Reshaping a minibinder against a ferritin-like protein

A lone tyrosine, with its broad ring and polar tip, sits among the helices that form the site considered here. It belongs to the target, a ferritin-like domain-containing protein from an Acidobacteriaceae bacterium. All structures and binding outcomes below were computed, and none was measured.

The target sequence was: MRVQSVDQLFLHGLTYVYDAEKQLTEALPKMAEAAENPQLRQAFEQHLSETKEHVGRSEEIFKRMNQQPQANPNAILKQMRQEAEQMIQNTDQGPVRDAALIVAGNQVEHFEMACWGSLRTFAKLLGKEDVADIIQKTLDEEKQADAKLTQIGEQQVNIQALHKSASASAGAR

The starting minibinder, 79 residues long, was: GSDDDDDDDDDDNDELYDALYDALEMIAMMYMMLQELLEEMIEEGASEESIEEVEFQIEMLGAAYETVANMLENLERNQ

This is the structural model for those sequences.
């Protein structure tokens, strides 16, 4: 598609990230079900609730731009989901799968932060401060979801180290 | 409906290639637009905070670009 202006780039990008949010509402329950760690499962379930709100906010942004909501299939999110599904199929439920799910979640959140952050900047350039404020709420929630996954991963690693120090302390390092 | 297994596999990969190339092009356009904005902000003496915010977004887009480029390379290798 040929894009010739900031407002065309904004609207084009919005269609992709809108679809990404919709896809994520389908992916997050599967990730939660696959997770063993209860904090990780709860993090995916909480983010599902946030992501459903992001879908609604995306539709509100379209409305404020005098556009009808339109989803353009996001192949990047689809590919990330397929890779996560392959990791689930190739791991048993447990800490190794949980680590893989955290990496997959971080990758998705970083992608969403890149897209939403750029769209917020474009909204400001277009003089649409109300739209930029809506995007900021979504961006803050994506940043928090990403940080929470990282924190769970660090806590899970610490728990694994404590359990293994009793049996492997003689060979550690 | 009437097509068999082999046709579906090849068609799916071609459509995935096209969709990923379109997404990569969108990321590249966002990246170039933010680079042009950053250059203008520096020339006009924008605040350090505003410049750092745009620099961070450019960095995030660069990482996203690399992720998609790796997906495309993996698809090309698998044919």
């Amino acid at each position: 598609m040929r894009v010739q202006s900031v407002d065309q780039l904004f609207l084009h990008g919005l269609t992709y990230v809108y679809d990404a949010e919709k896809q994520l509402t389908e992916a997050l329950p599967k990730m939660a079900e696959a997770a063993e760690n209860p904090q990780l499962r709860q993090a995916f379930e909480q983010h599902l609730s946030e992501t459903k709100e992001h879908v609604g906010r995306s539709e509100e942004i379209f409305k404020r731009m005098n556009q009808q909501p339109q989803a353009n299939p996001n192949a990047i999110l689809k590919q990330m989901r397929q890779e996560a599904e392959q990791m689930i199929q190739n791991t048993d439920q447990g800490p190794v799968r949980d680590a893989a799910l955290i990496v997959a979640g971080n990758q998705v959140e970083h992608f969403e932060m890149a897209c939403w952050g750029s769209l917020r900047t474009f909204a400001k350039l277009l003089g649409k401060e109300d739209v930029a404020d809506i995007i900021q709420k979504t961006l803050d929630e994506e940043k928090q979801a990403d940080a929470k996954l990282t924190q769970i991963g660090e806590q899970q690693v610490n728990i694994q180290a404590l359990h293994k120090s009793a049996s492997a302390s003689a060979g550690a390092r | 409906g009437s097509d068999d297994d082999d046709d579906d596999d090849d068609d799916d990969n071609d459509e995935l290639y096209d969709a990923l190339y379109d997404a990569l092009e969108m990321i590249a356009m966002m990246y170039m637009m933010l680079q042009e904005l950053l250059e203008e902000m520096i020339e006009e003496g924008a605040s350090e905070e505003s410049i750092e915010e745009v620099e961070f977004q450019i960095e995030m887009l660069g990482a996203a670009y690399e992720t998609v480029a790796n997906m495309l390379e993996n698809l090309e290798r698998n044919q």

Every replacement was made in the binder. Each variant was built on the running best and compared with it, and its replacements were carried forward only if it came out ahead.

The first variant combined Val68Ala and Met71Phe in the binder's second helix. Neither old residue had contacts that could be trusted, because the starting design could not be placed reliably on the target. Checked in silico, the pair looked like a large upgrade, and it became the running best. Ala68 packed against target Ile76, while Phe71 lay across target Ile76, Gln79, Met80 and Glu83. A smaller side chain may have let the helix approach while the rigid ring covered nearby surface, but neither replacement was tested alone.

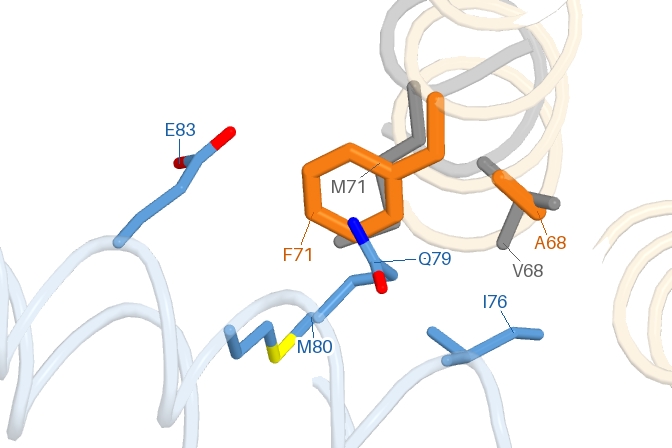
Val68Ala and Met71Phe with target Ile76, Gln79, Met80 and Glu83, showing old side chains in gray, new ones in orange and target residues in blue. Here and below, any dashes link polar atoms that lie close in one sampled model; the text follows the consensus of the predictions, so the two can differ.

Ala23Gly, in the first helix, removed a methyl group that had rested on target Tyr16 and Ile76. With this replacement, predicted binding held steady, and the running best stayed as it was. Gly23 only grazed target Ile76, which suggested that the methyl's contacts had contributed little.

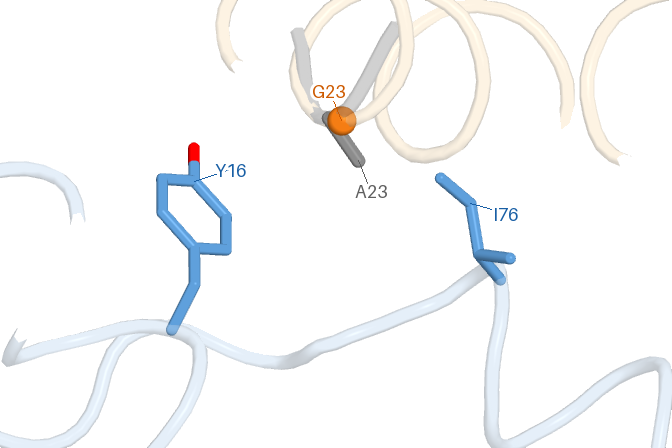
Ala23Gly with target Tyr16 and Ile76.

Met60Ile and Phe71Thr came together in the second helix. Met60 had lain against target His110, Met113 and Ala114, and Phe71 against target Ile76, Gln79, Met80 and Glu83. Should both be made, the prediction ran, recognition of the target would deteriorate sharply. The binder no longer had a dependable placement. Both new side chains branch close to the backbone and reach less far, so either could have undone the packing.

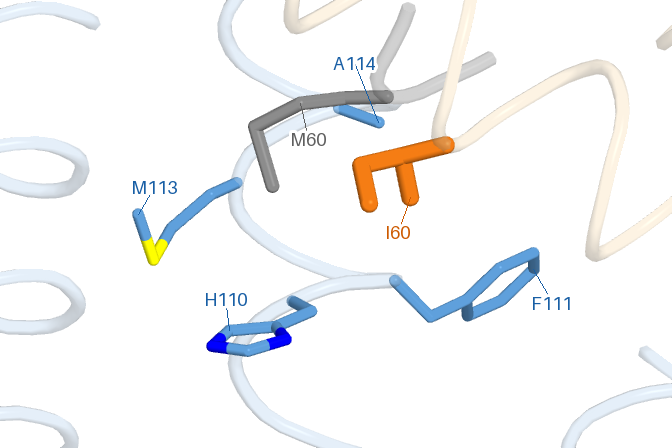
Met60Ile with target His110, Phe111, Met113 and Ala114.

Ile27Phe enlarged a first-helix residue that had just brushed target Ile76, Phe111 and Cys115. The replacement greatly reduced predicted affinity. Phe27 packed against those same residues, but binder Ala23 lost target Tyr16, binder Met30 lost target Leu119, and binder Gln57 lost its hydrogen bond to the backbone of target Ala114. The ring probably acted as a wedge, gaining local contact at the expense of the wider fit.

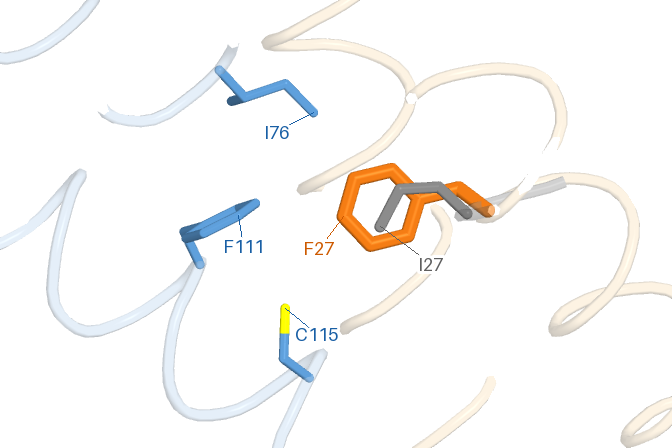
Ile27Phe with target Ile76, Phe111 and Cys115.

The next variant paired Ile27Val with Met29Lys. Ile27 had lightly touched target Ile76, Phe111 and Cys115, and Met29 had skimmed target Leu9 and His12. Versus the running best, this variant was predicted to be the weaker binder. Val27 kept only a faint contact with target Ile76, and Lys29 with target Leu9, although binder Met33 and Leu37 gained packing near the target's amino terminus. Either the shorter valine or a charge beside nonpolar surface could have been responsible.

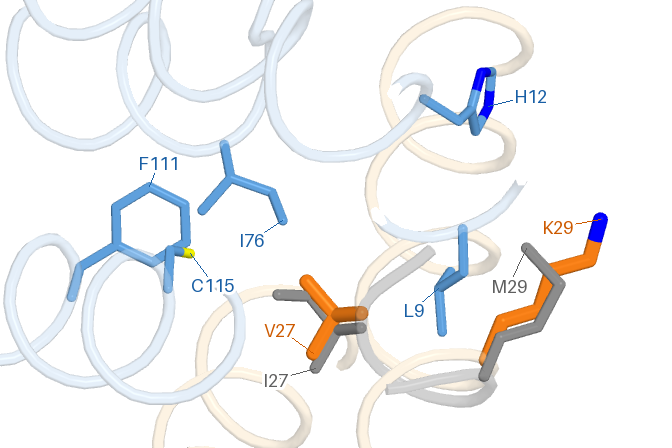
Ile27Val and Met29Lys with target Leu9, His12, Ile76, Phe111 and Cys115.

Leu24Tyr changed a first-helix residue in marginal contact with target Ile76. It appeared beneficial to modelled binding and joined the running best. Tyr24 still scarcely reached target Ile76, and binder Met30 lost its packing against target Leu119, so the contacts did not explain the gain.

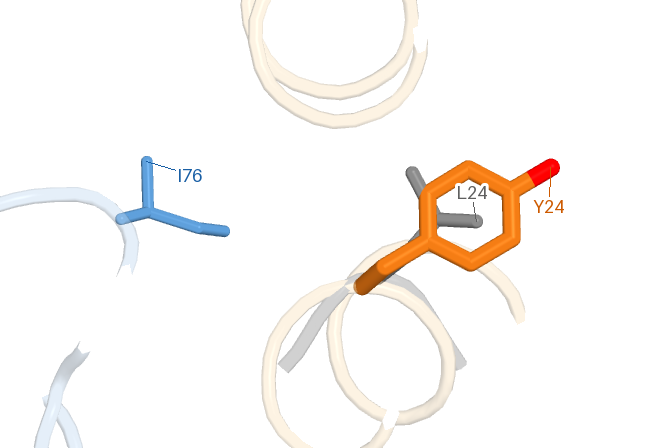
Leu24Tyr with target Ile76.

Met26Leu and Met33Phe exchanged two first-helix methionines. Met26 had covered target His12, Gly13 and Tyr16, and Met33 had met target Val3, Val6, Leu9 and Phe122. In silico, the pair looked like a wash and was not kept. Leu26 retained the same partners, while Phe33 traded target Val3 for Leu125. Both positions seemed able to accept another hydrophobic shape, though opposing effects might have cancelled.

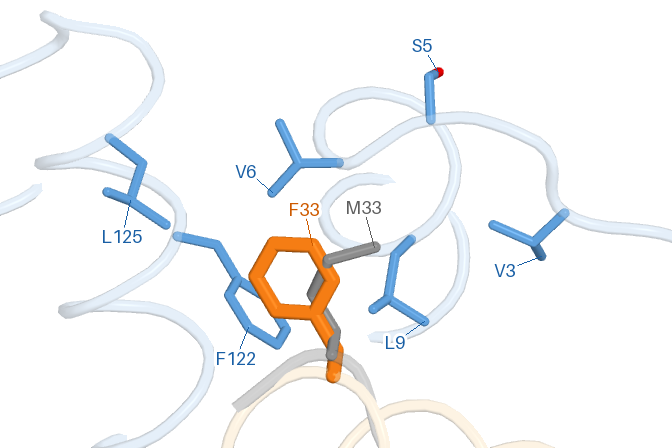
Met33Phe with target Val3, Ser5, Val6, Leu9, Phe122 and Leu125.

Met30Ser and Ala68Arg altered one position on each helix. Met30 had rested against target Leu9 and Phe122, and Ala68 against target Ile76. With these replacements, predicted binding weakened greatly, and no reliable bound arrangement emerged. Serine would withdraw nonpolar surface, and arginine would put a long, charged chain where a methyl had fitted. Either was a plausible cause.

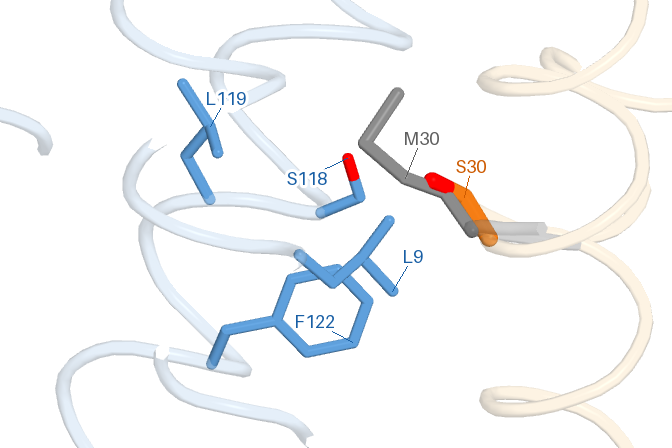
Met30Ser with target Leu9, Ser118, Leu119 and Phe122.

Ala23Val was tried with Glu43Asp. Ala23 had sat against target Tyr16 and Ile76, whereas Glu43, farther along the first helix, had no lasting target contact. Were both made, recognition of the target was expected to deteriorate. Val23 kept the old partners and added target Asn74, and binder Met29 and Met30 gained packing against target Leu9 and Leu119, respectively. These gains did not account for the decline. Valine and aspartate both favor helices less than the residues they replaced, which may have mattered.

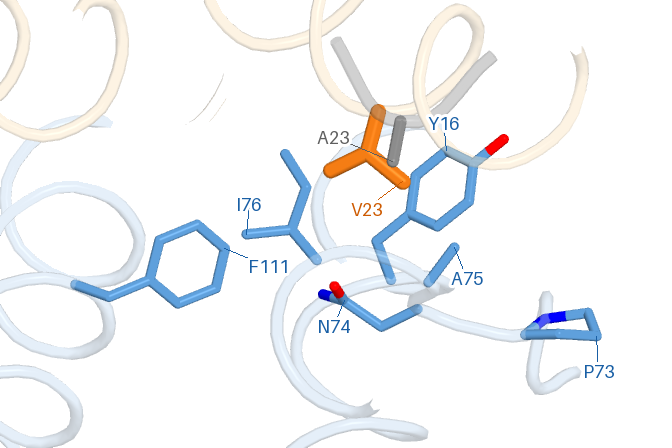
Ala23Val with target Tyr16, Pro73, Asn74, Ala75, Ile76 and Phe111.

Met29Leu revisited the methionine that had skimmed target Leu9 and His12. The replacement was neutral with respect to predicted affinity and was not carried forward. Leu29 made only glancing contact with target Leu9, consistent with a position on the rim of the interface where either nonpolar side chain would serve.

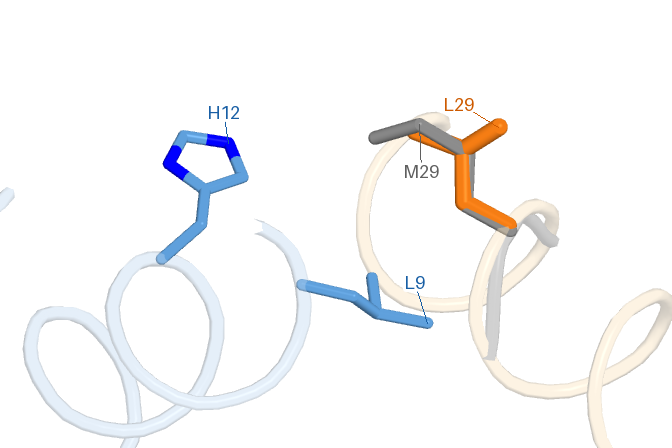
Met29Leu with target Leu9 and His12.

Glu36Asp and Glu40Leu changed two first-helix glutamates, neither in steady contact with the target. Against the running best, this variant was computed to be the weaker binder. The new residues found no steady partners either, while binder Met60 lost its packing against target His110. An indirect shift in the binder's helices was possible, but the local contacts offered no explanation.

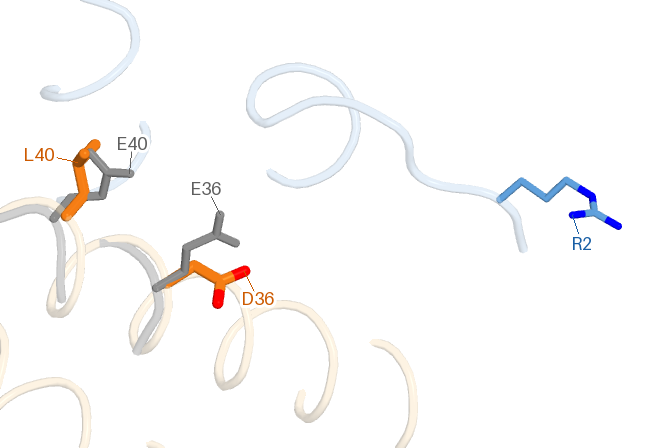
Glu36Asp and Glu40Leu with target Arg2.

Leu61Asp and Tyr65Leu followed in the second helix. Leu61 had packed against target Ala114, and Tyr65 had no persistent target contact. The pair appeared beneficial to predicted binding, and both entered the running best. Asp61 formed a hydrogen bond with target Ser118, Leu65 had no steady partner, and binder Ile27 gained packing against target Phe111. A carboxylate is a good acceptor for a serine hydroxyl, which made the new bond a plausible reason, although its effect could not be separated from that of Tyr65Leu.

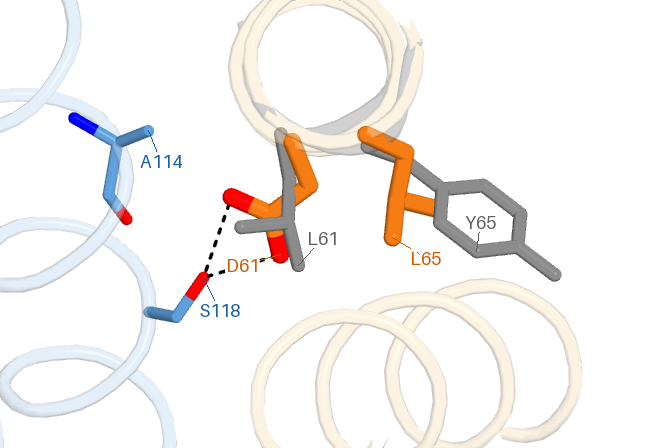
Leu61Asp and Tyr65Leu with target Ala114 and Ser118.

Asn70Tyr put a ring at a second-helix position that had no steady contact with the target. Checked in silico, it looked like a wash, and the asparagine stayed. Tyr70 merely brushed target Glu83, probably burying too little surface to matter.

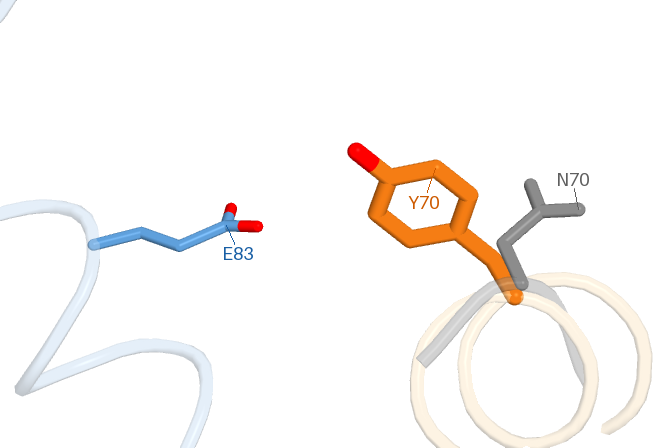
Asn70Tyr with target Glu83.

Leu34Tyr and Glu40Asp were combined in the first helix. Leu34 had nestled against target Thr121 and Phe122, while Glu40 had no regular partner. With this pair, modelled binding weakened sharply. Tyr34 made hydrogen bonds to target Thr121 and the backbone of target Gly117, and packed against target Ser118 and Thr121. However, binder Ala23 lost target Tyr16, binder Met33 lost target Val6, and binder Gln57 lost its hydrogen bond to target Ser118. The new bonds apparently could not repay the disturbance elsewhere.

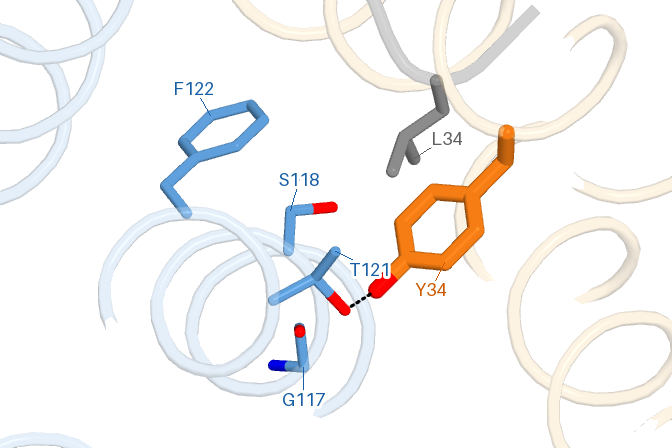
Leu34Tyr with target Gly117, Ser118, Thr121 and Phe122.

Leu34Phe, on its own, replaced the same leucine beside target Thr121 and Phe122. Should it be made, recognition of the target was predicted to deteriorate greatly. Phe34 kept those partners and added target Ser118, but binder Met33 again lost target Val6. Since both aromatic variants fared badly, ring bulk was a likelier cause than the tyrosine's hydroxyl.

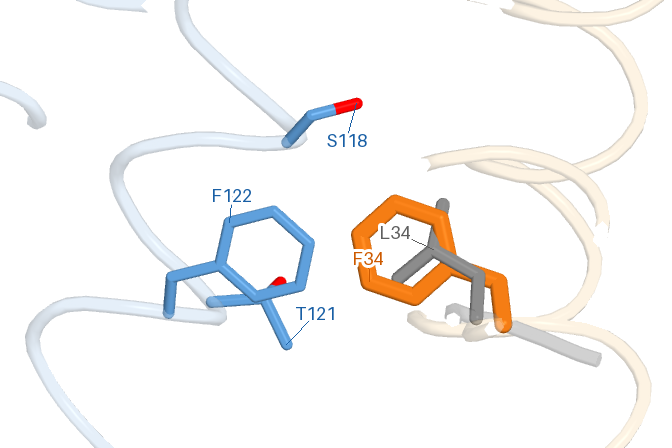
Leu34Phe with target Ser118, Thr121 and Phe122.

Met30Phe was paired with Asn70Tyr. In the running best, Met30 lay against target Leu9, Ser118 and Phe122, and Asn70 had no stable contact. Together the replacements were neutral for computed affinity, and neither was kept. Phe30 retained the methionine's partners and also reached target Gly13, Cys115 and Leu119, while Tyr70 grazed target Glu83. There seemed to be room for a ring at position 30.

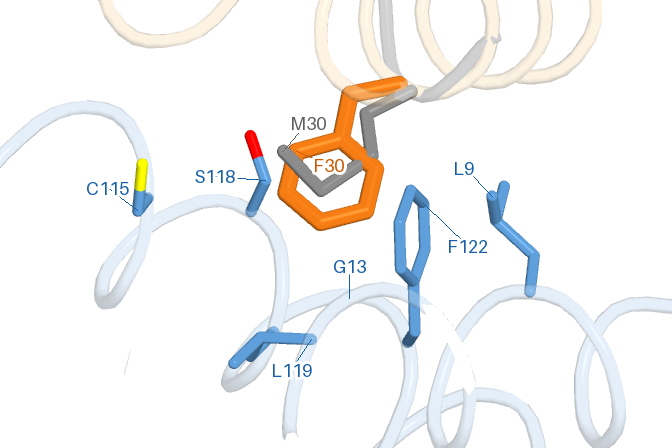
Met30Phe, from the paired variant, with target Leu9, Gly13, Cys115, Ser118, Leu119 and Phe122.

Met30Phe was also made alone, again replacing the methionine that met target Leu9, Ser118 and Phe122. Versus the running best, it was predicted to be about an equally good binder and was not adopted. Phe30 made the same broad contacts as in the paired variant. This patch apparently accepted either large hydrophobic side chain without rewarding the extra contact.

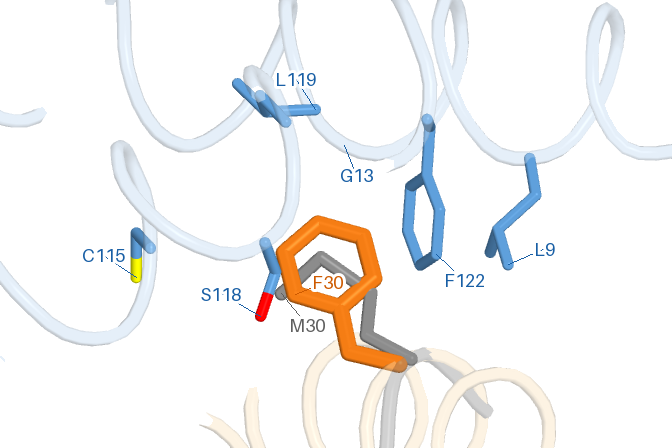
Met30Phe alone with target Leu9, Gly13, Cys115, Ser118, Leu119 and Phe122.

The best design overall carried Leu24Tyr, Leu61Asp, Tyr65Leu, Val68Ala and Met71Phe. It was predicted to bind far better than the start, with a confidently modelled interface.

Its sequence was: GSDDDDDDDDDDNDELYDALYDAYEMIAMMYMMLQELLEEMIEEGASEESIEEVEFQIEMDGAALETAANFLENLERNQ

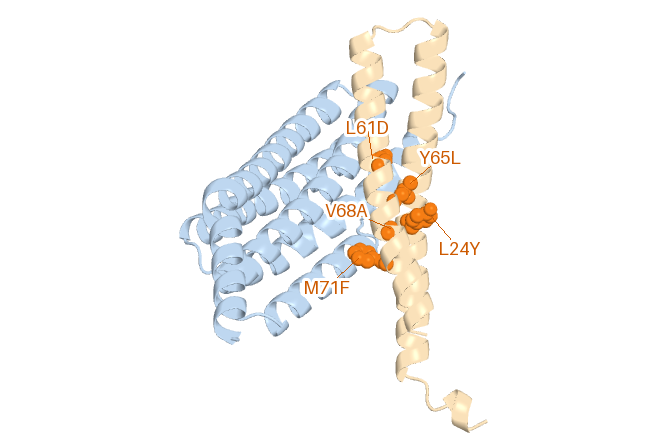
The whole final complex, with the target in pale blue, the binder in pale orange and side chains that differ from the start as orange spheres.

For this target, the predictions favored a largely hydrophobic face spread over two helices. Around target Ile76 gathered binder Leu20, Ala23, Ile27, Ala68 and Phe71. The preferred arrangement had small side chains at binder positions 23 and 68, a medium aliphatic one at 27 and an aromatic ring at 71, with Tyr24 favored nearby for unclear reasons. Binder Met26, Met30, Met33, Leu34 and Leu37 extended the nonpolar face over the surface around target Leu9, Tyr16, Phe122 and Leu125. Leucine at 26 with phenylalanine at 33 was tolerated, as was phenylalanine at 30.

On the second helix, binder Met60 covered target His110, Met113 and Ala114, and binder Ala64 met target Phe111. Beside them, the favored design offered polar partners, with binder Gln57 and Asp61 both hydrogen bonding to target Ser118 and Gln57 also to the backbone of target Ala114. The predictions argued most clearly against aromatic rings at binder positions 27 and 34, and against the pairs Met60Ile with Phe71Thr and Met30Ser with Ala68Arg. They favored side chains that fitted the existing interface over those that gained contacts by dislodging others.